# Side-chain changes in a minibinder for a putative zinc ribbon protein

The site on this putative zinc ribbon domain-containing protein posed a mixed chemical problem: a binder had to cover nonpolar side chains while accommodating the charged and polar groups around them. All structures and binding outcomes described here came from computation, not experiment.

Target sequence: MEICSACSMPLDNEGFVSLRKDGYVFCIYCVNENKEIKSCEDIFEGGIQYFINEEHFTRDYAEKVVRKNMYILPYWQNNPAACLEGDMLTDEEFQNLFKTS

Starting binder, 75 residues: NEEDEEIEKILEELLKEVNEAMKEYEELVKEVKESGLSENTKDKILRKIMGPWYKLRRKRMIIEALLEEIRERMQ

The predicted pose of the binder on its target:
């Protein structure tokens, strides 16, 4: 199952793919109206809001989750960004959080 | 036990309803993508469909996990 290269959104519905470029795939949330990838800060904040609203995480915990989640994705591995410099979950904590999803 | 079997049946009915609702949204996505609307208009509509679809997708995942757990318990 394909996931967004910048935010990991599941893309099992092709209709929610916004851009395929340079071997990456990006969902509609990660691309602006000019078909450009959003900033790291914008995608990071969007992910934080998702976990706060849908998983009821504290903001502090959501930041650690989202930072780890984005940090390991291929787009950010190849395009390092300052917004991902900070506290994040360990590999073990992250694996345990997403083990069943 | 008898309670577990009834819970399993309820979860299977809910899963069927969620799957049907998701398919209706997927058909709408296809209609929007195949329309003659501008790309910006299509994107606006798809963003409005995306939220409900992913909420249903999350519910499906939860129901499937609960079914797996109860079926293991019934073994």
């Amino acid at each position: 199952m394909e996931i967004c290269s910048a935010c990991s959104m599941p893309l099992d519905n092709e209709g929610f793919v916004s851009l395929r470029k340079d071997g990456y795939v990006f969902c509609i949330y990660c691309v602006n109206e000019n078909k450009e990838i959003k900033s790291c800060e914008d995608i990071f904040e969007g992910g934080i809001q998702y976990f706060i609203n849908e998983e009821h995480f504290t903001r502090d915990y959501a930041e650690k989750v989202v930072r780890k989640n984005m940090y390991i994705l291929p787009y950010w591995q190849n395009n390092p960004a300052a917004c991902l410099e900070g506290d994040m979950l360990t590999d073990e904590e992250f694996q345990n959080l997403f083990k069943t999803s | 036990n008898e309670e577990d079997e009834e819970i399993e049946k309820i979860l299977e009915e809910l899963l069927k309803e969620v799957n049907e609702a998701m398919k209706e949204y997927e058909e709408l996505v296809k209609e929007v993508k195949e329309s003659g609307l501008s790309e910006n208009t299509k994107d606006k509509i798809l963003r409005k469909i995306m939220g409900p679809w992913y909420k249903l997708r999350r519910k499906r995942m939860i129901i499937e996990a609960l079914l797996e757990e109860i079926r293991e318990r019934m073994q």

The starting design met the target mainly through its second helix. Each variant was built from and compared with the reference, the best design up to that point. All changes were in the binder.

## Variant 1

With E26→Q, L46→A, I49→T and R58→N, predicted binding was worse than for the reference. No reliable pose emerged. Binder L46 had rested on target I28 and binder R58 had paired with target E55, whereas the other two positions only grazed the target. Lost packing or charge pairing may have contributed, but no change was isolated.

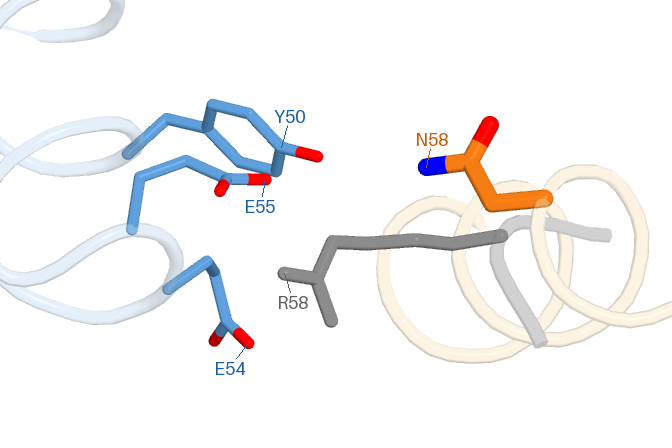
R58→N near target Y50, E54 and E55, with the old side chain gray, the new one orange and target residues blue. Each close-up shows one of several predicted models, with close polar atoms joined by dashes; the discussion ignores those that don't recur across predictions.

## Variant 2

Together, R57→Y and R58→Y were predicted to disfavor binding. These second-helix arginines had formed salt bridges with target D12 and E55, respectively, which neutral tyrosines cannot reproduce. The variant's pose was uncertain.

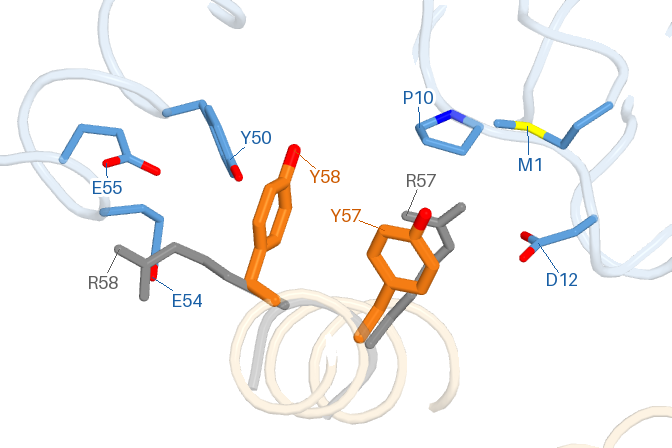
R57→Y and R58→Y, laid onto the earlier design's pose, near target P10, D12, E54 and E55.

## Variant 3

R57→S lowered the predicted affinity. The arginine had lain against target P10 and D12 and paired with the latter's carboxylate. Serine probably lacked the necessary reach and charge, although no dependable pose was available to confirm this.

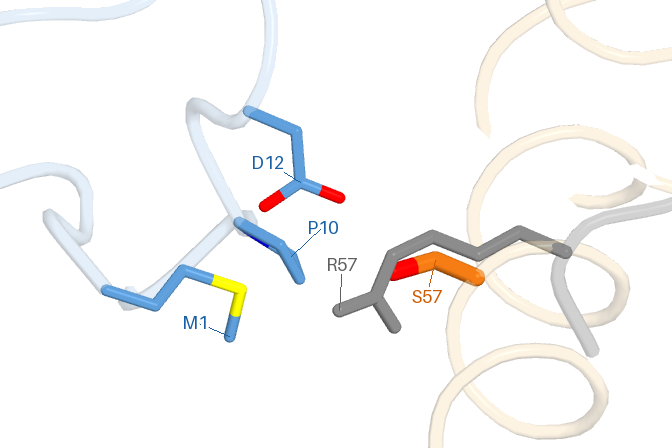
R57→S near target M1, P10 and D12.

## Variant 4

M61→R left the binder's modelled hold about as it was. Neither side chain at this second-helix position touched the target consistently, so the added charge apparently found no partner. The starting design remained the reference.

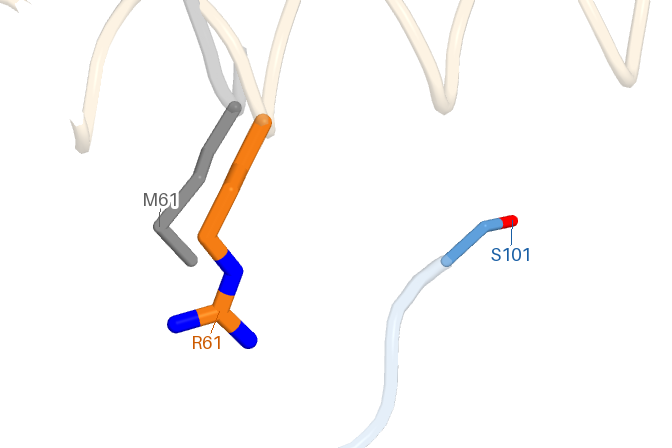
M61→R near target S101.

## Variant 5

The binder bearing E26→D was predicted to bind better than the reference. On the first helix, glutamate had only brushed target N13, whereas aspartate hydrogen-bonded to it. The shorter side chain probably placed its carboxylate better for the asparagine amide. The change was carried forward.

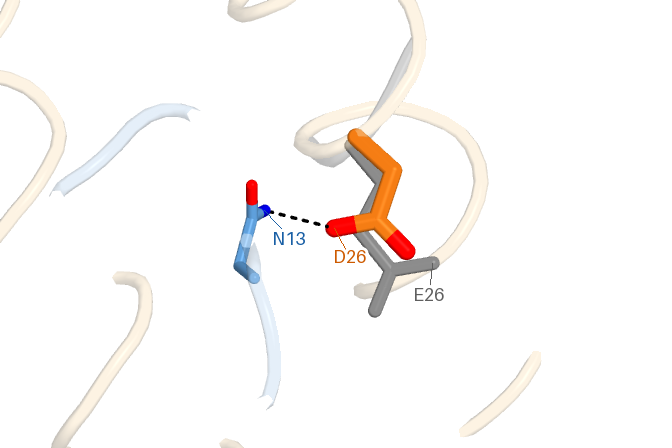
E26→D beside target N13.

## Variant 6

The variant with W53→Y and I62→M outperformed the reference in the prediction. Tyrosine lay against target N13 and F16 as tryptophan had, position 62 still made no lasting contact, and binder R57 lost its packing against target D12. These contacts did not explain the gain, and neither change could be credited alone. Both were retained.

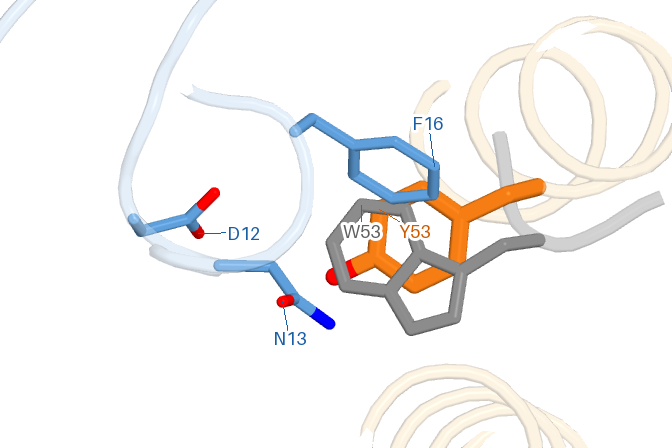
W53→Y beside target D12, N13 and F16.

## Variant 7

D26→Q was predicted to disfavor binding strongly. The hydrogen bond to target N13 gave way to a glancing contact, and binder Y53 left N13 and hydrogen-bonded to target D12. Glutamine matches the original glutamate in length, which again suggested that this position needed aspartate's shorter reach.

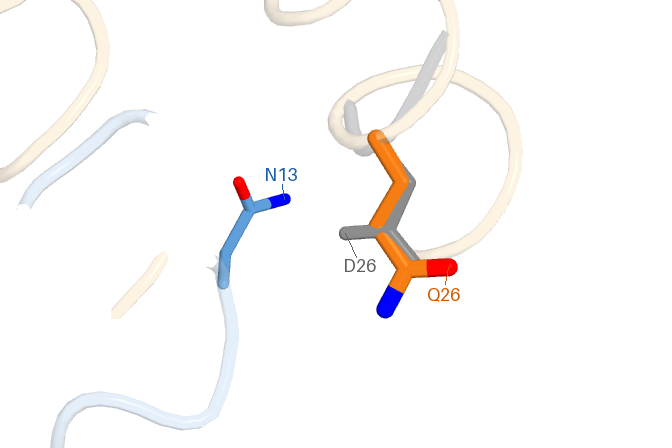
D26→Q beside target N13.

## Variant 8

After A65→S, the predicted affinity was essentially unchanged. Alanine, late in the second helix, had rested on target T100, while serine only skimmed target S101. Contact with the target's C-terminal tail seemed to matter little, and alanine was kept.

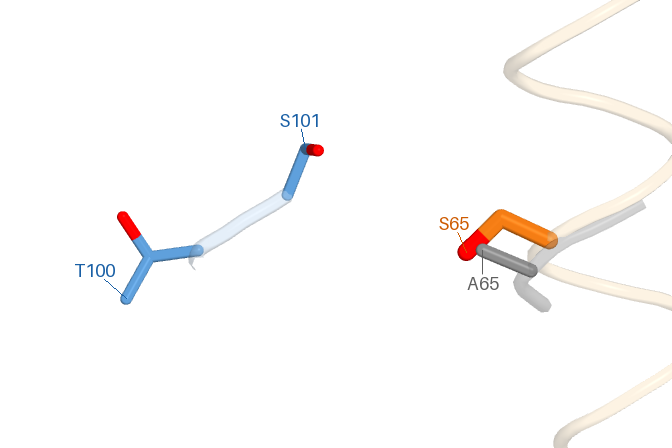
A65→S near target T100 and S101.

## Variant 9

V29→I with D43→S left the modelled hold much looser. On the first helix, isoleucine kept valine's contacts with target G15 and F16 and also reached target N13. Serine, early in the second helix, gave up the salt bridge to target K35. Either the added bulk or the lost charge could have been responsible.

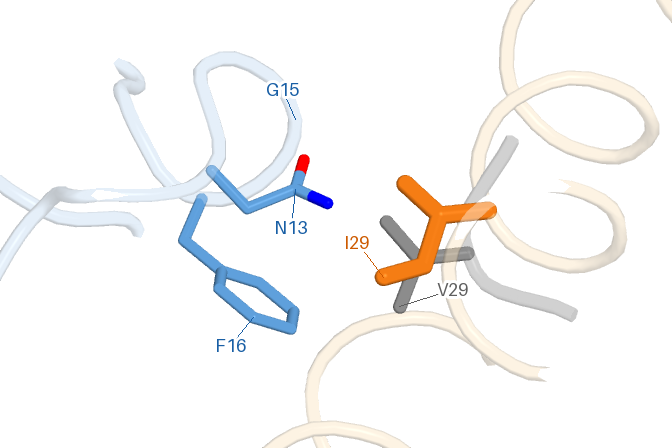
V29→I beside target N13, G15 and F16.

## Variant 10

The binder bearing D26→P and Y54→S was expected to bind far worse than the reference. Its pose could not be assigned with confidence. Proline removed the carboxylate that bonded to target N13 and may have distorted the first helix. Serine removed a ring that had covered target M9, P10 and F16, from a residue also hydrogen-bonded to the P10 backbone.

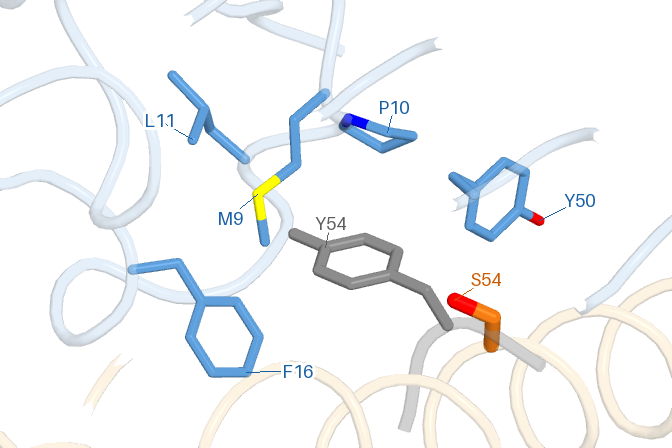
Y54→S near target M9, P10 and F16.

## Variant 11

The variant with V29→I and R58→Q fell far below the reference in predicted binding. Isoleucine reached target N13 and stayed on F16 but left G15. Glutamine scarcely met target E55, with which arginine had formed a salt bridge. New packing by binder I49 and R57 evidently did not compensate, though the two changes could not be separated.

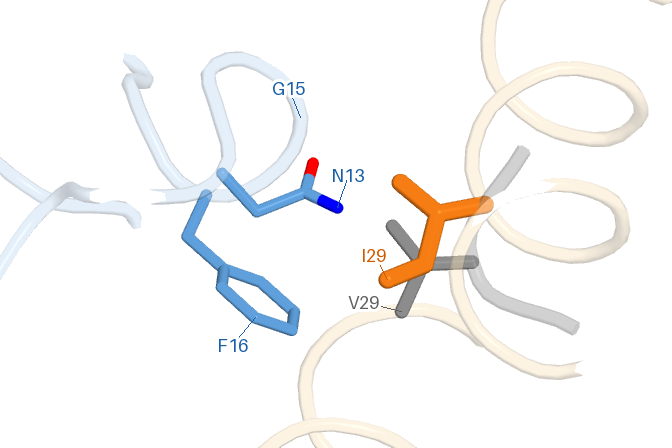
V29→I near target N13, G15 and F16.

## Variant 12

R57→S, applied to the current reference, was predicted to disfavor binding. Serine lost the salt bridge to target D12 and made only marginal contact with target P10. Binder D43 also lost its pairing with target K35, and binder Y54 its hydrogen bond to the P10 backbone. Despite new packing elsewhere, this suggested that the arginine helped seat the whole helix.

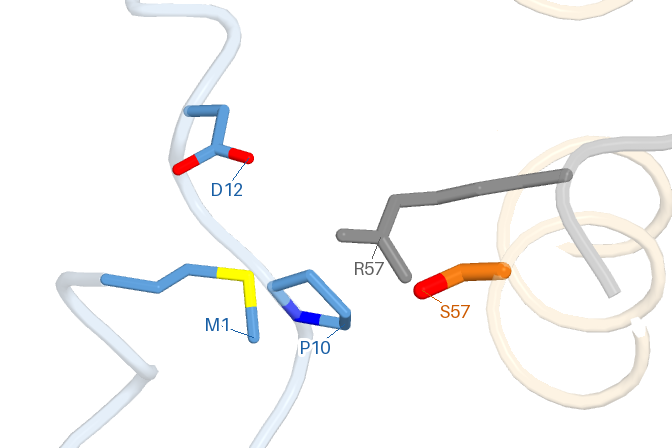
R57→S near target M1, P10 and D12.

## Variant 13

Combining V29→I, D43→P, K44→N and Y54→T sharply lowered the predicted affinity. Isoleucine exchanged target G15 for N13, proline forfeited the salt bridge to target K35, and position 44 remained uninvolved. Threonine still touched target P10 but lost the backbone hydrogen bond and the packing on M9 and F16. Several of these losses were plausible causes.

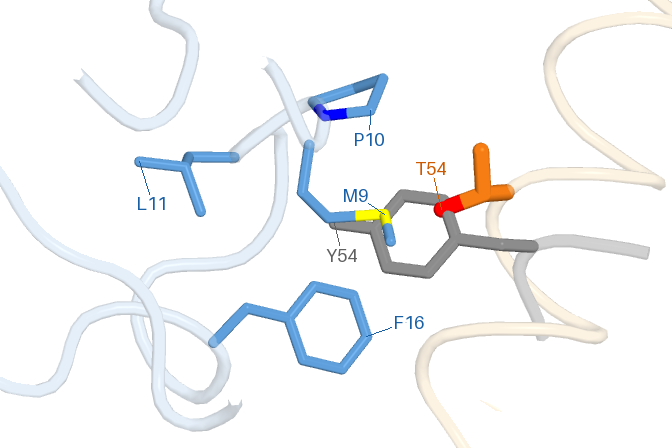
Y54→T near target M9, P10 and F16.

## Variant 14

L46→I tightened the modelled hold. In the reference, this second-helix leucine had only grazed target G15, F16 and I28, whereas isoleucine settled against F16 and I28. Branching nearer the backbone probably fitted this nonpolar patch better. Nearby, binder R47 traded a hydrogen bond to the target V31 backbone for packing on target Y29, and binder Y53 moved from target N13 to bond with D12. The change was carried forward.

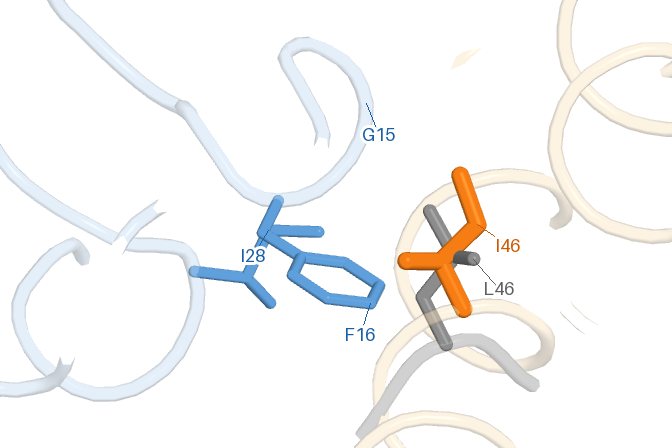
L46→I beside target G15, F16 and I28.

## Variant 15

The binder bearing G51→P was predicted to bind less well than the reference. Both residues lay just within reach of target Y29, but binder R47 lost its packing on Y29 and binder M50 its packing on target I28. Proline, which cannot donate a backbone hydrogen bond, may have bent the second helix and displaced these neighbors.

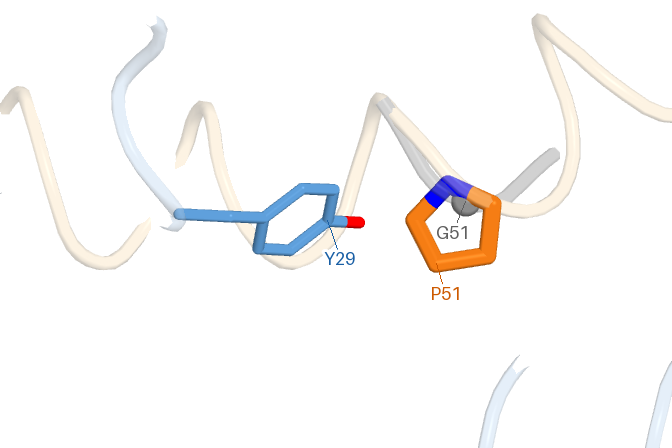
G51→P near target Y29.

## Variant 16

The variant with K33→L, T41→E, G51→E and L66→Q surpassed the reference in predicted binding. Leucine kept lysine's contact with target G15, position 51 still only brushed target Y29, and positions 41 and 66 made no persistent contact. Binder D43 gained packing on target I28, and binder I46 met G15 as binder V29 left it. Replacing glycine may have stabilized the helix, but no single change could be credited. All four were retained.

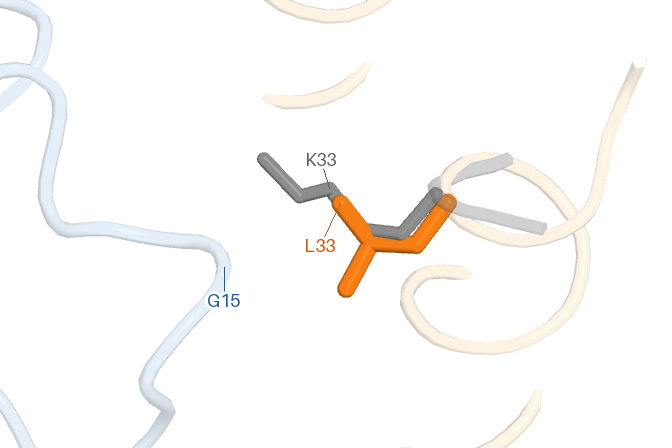
K33→L beside target G15.

## What the predictions favored at this site

Variant 16 was the best design overall, with a confidently modelled interface and far better predicted binding than the start. It carried E26→D, K33→L, T41→E, L46→I, G51→E, W53→Y, I62→M and L66→Q.

Final binder sequence: NEEDEEIEKILEELLKEVNEAMKEYDELVKEVLESGLSENEKDKIIRKIMEPYYKLRRKRMMIEAQLEEIRERMQ

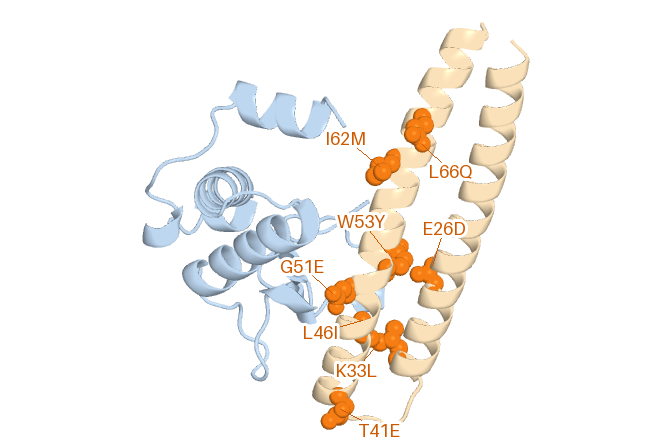
The final complex, with the target pale blue, the binder pale orange and side chains that differ from the start as orange spheres.

The predictions favored a nonpolar center bordered by matched polar groups. Binder I46, M50 and Y54 together covered target F16, I28 and Y29, with Y54 also reaching M9 and P10, and isoleucine suited position 46 better than leucine. At the border, the clearest preferences were for a short carboxylate at binder position 26, facing target N13, and arginine at 57, facing target D12. The final model also paired binder D43, K55 and R58 with target K35, E54 and E55, respectively, and bonded binder Y53 to D12, although none of these binder positions was tested alone.

The predictions argued against longer side chains at binder position 26, serine at 57 and proline at 51. Variants that shrank Y54, neutralized D43 or R58, or enlarged V29 also fared poorly, but always alongside other changes.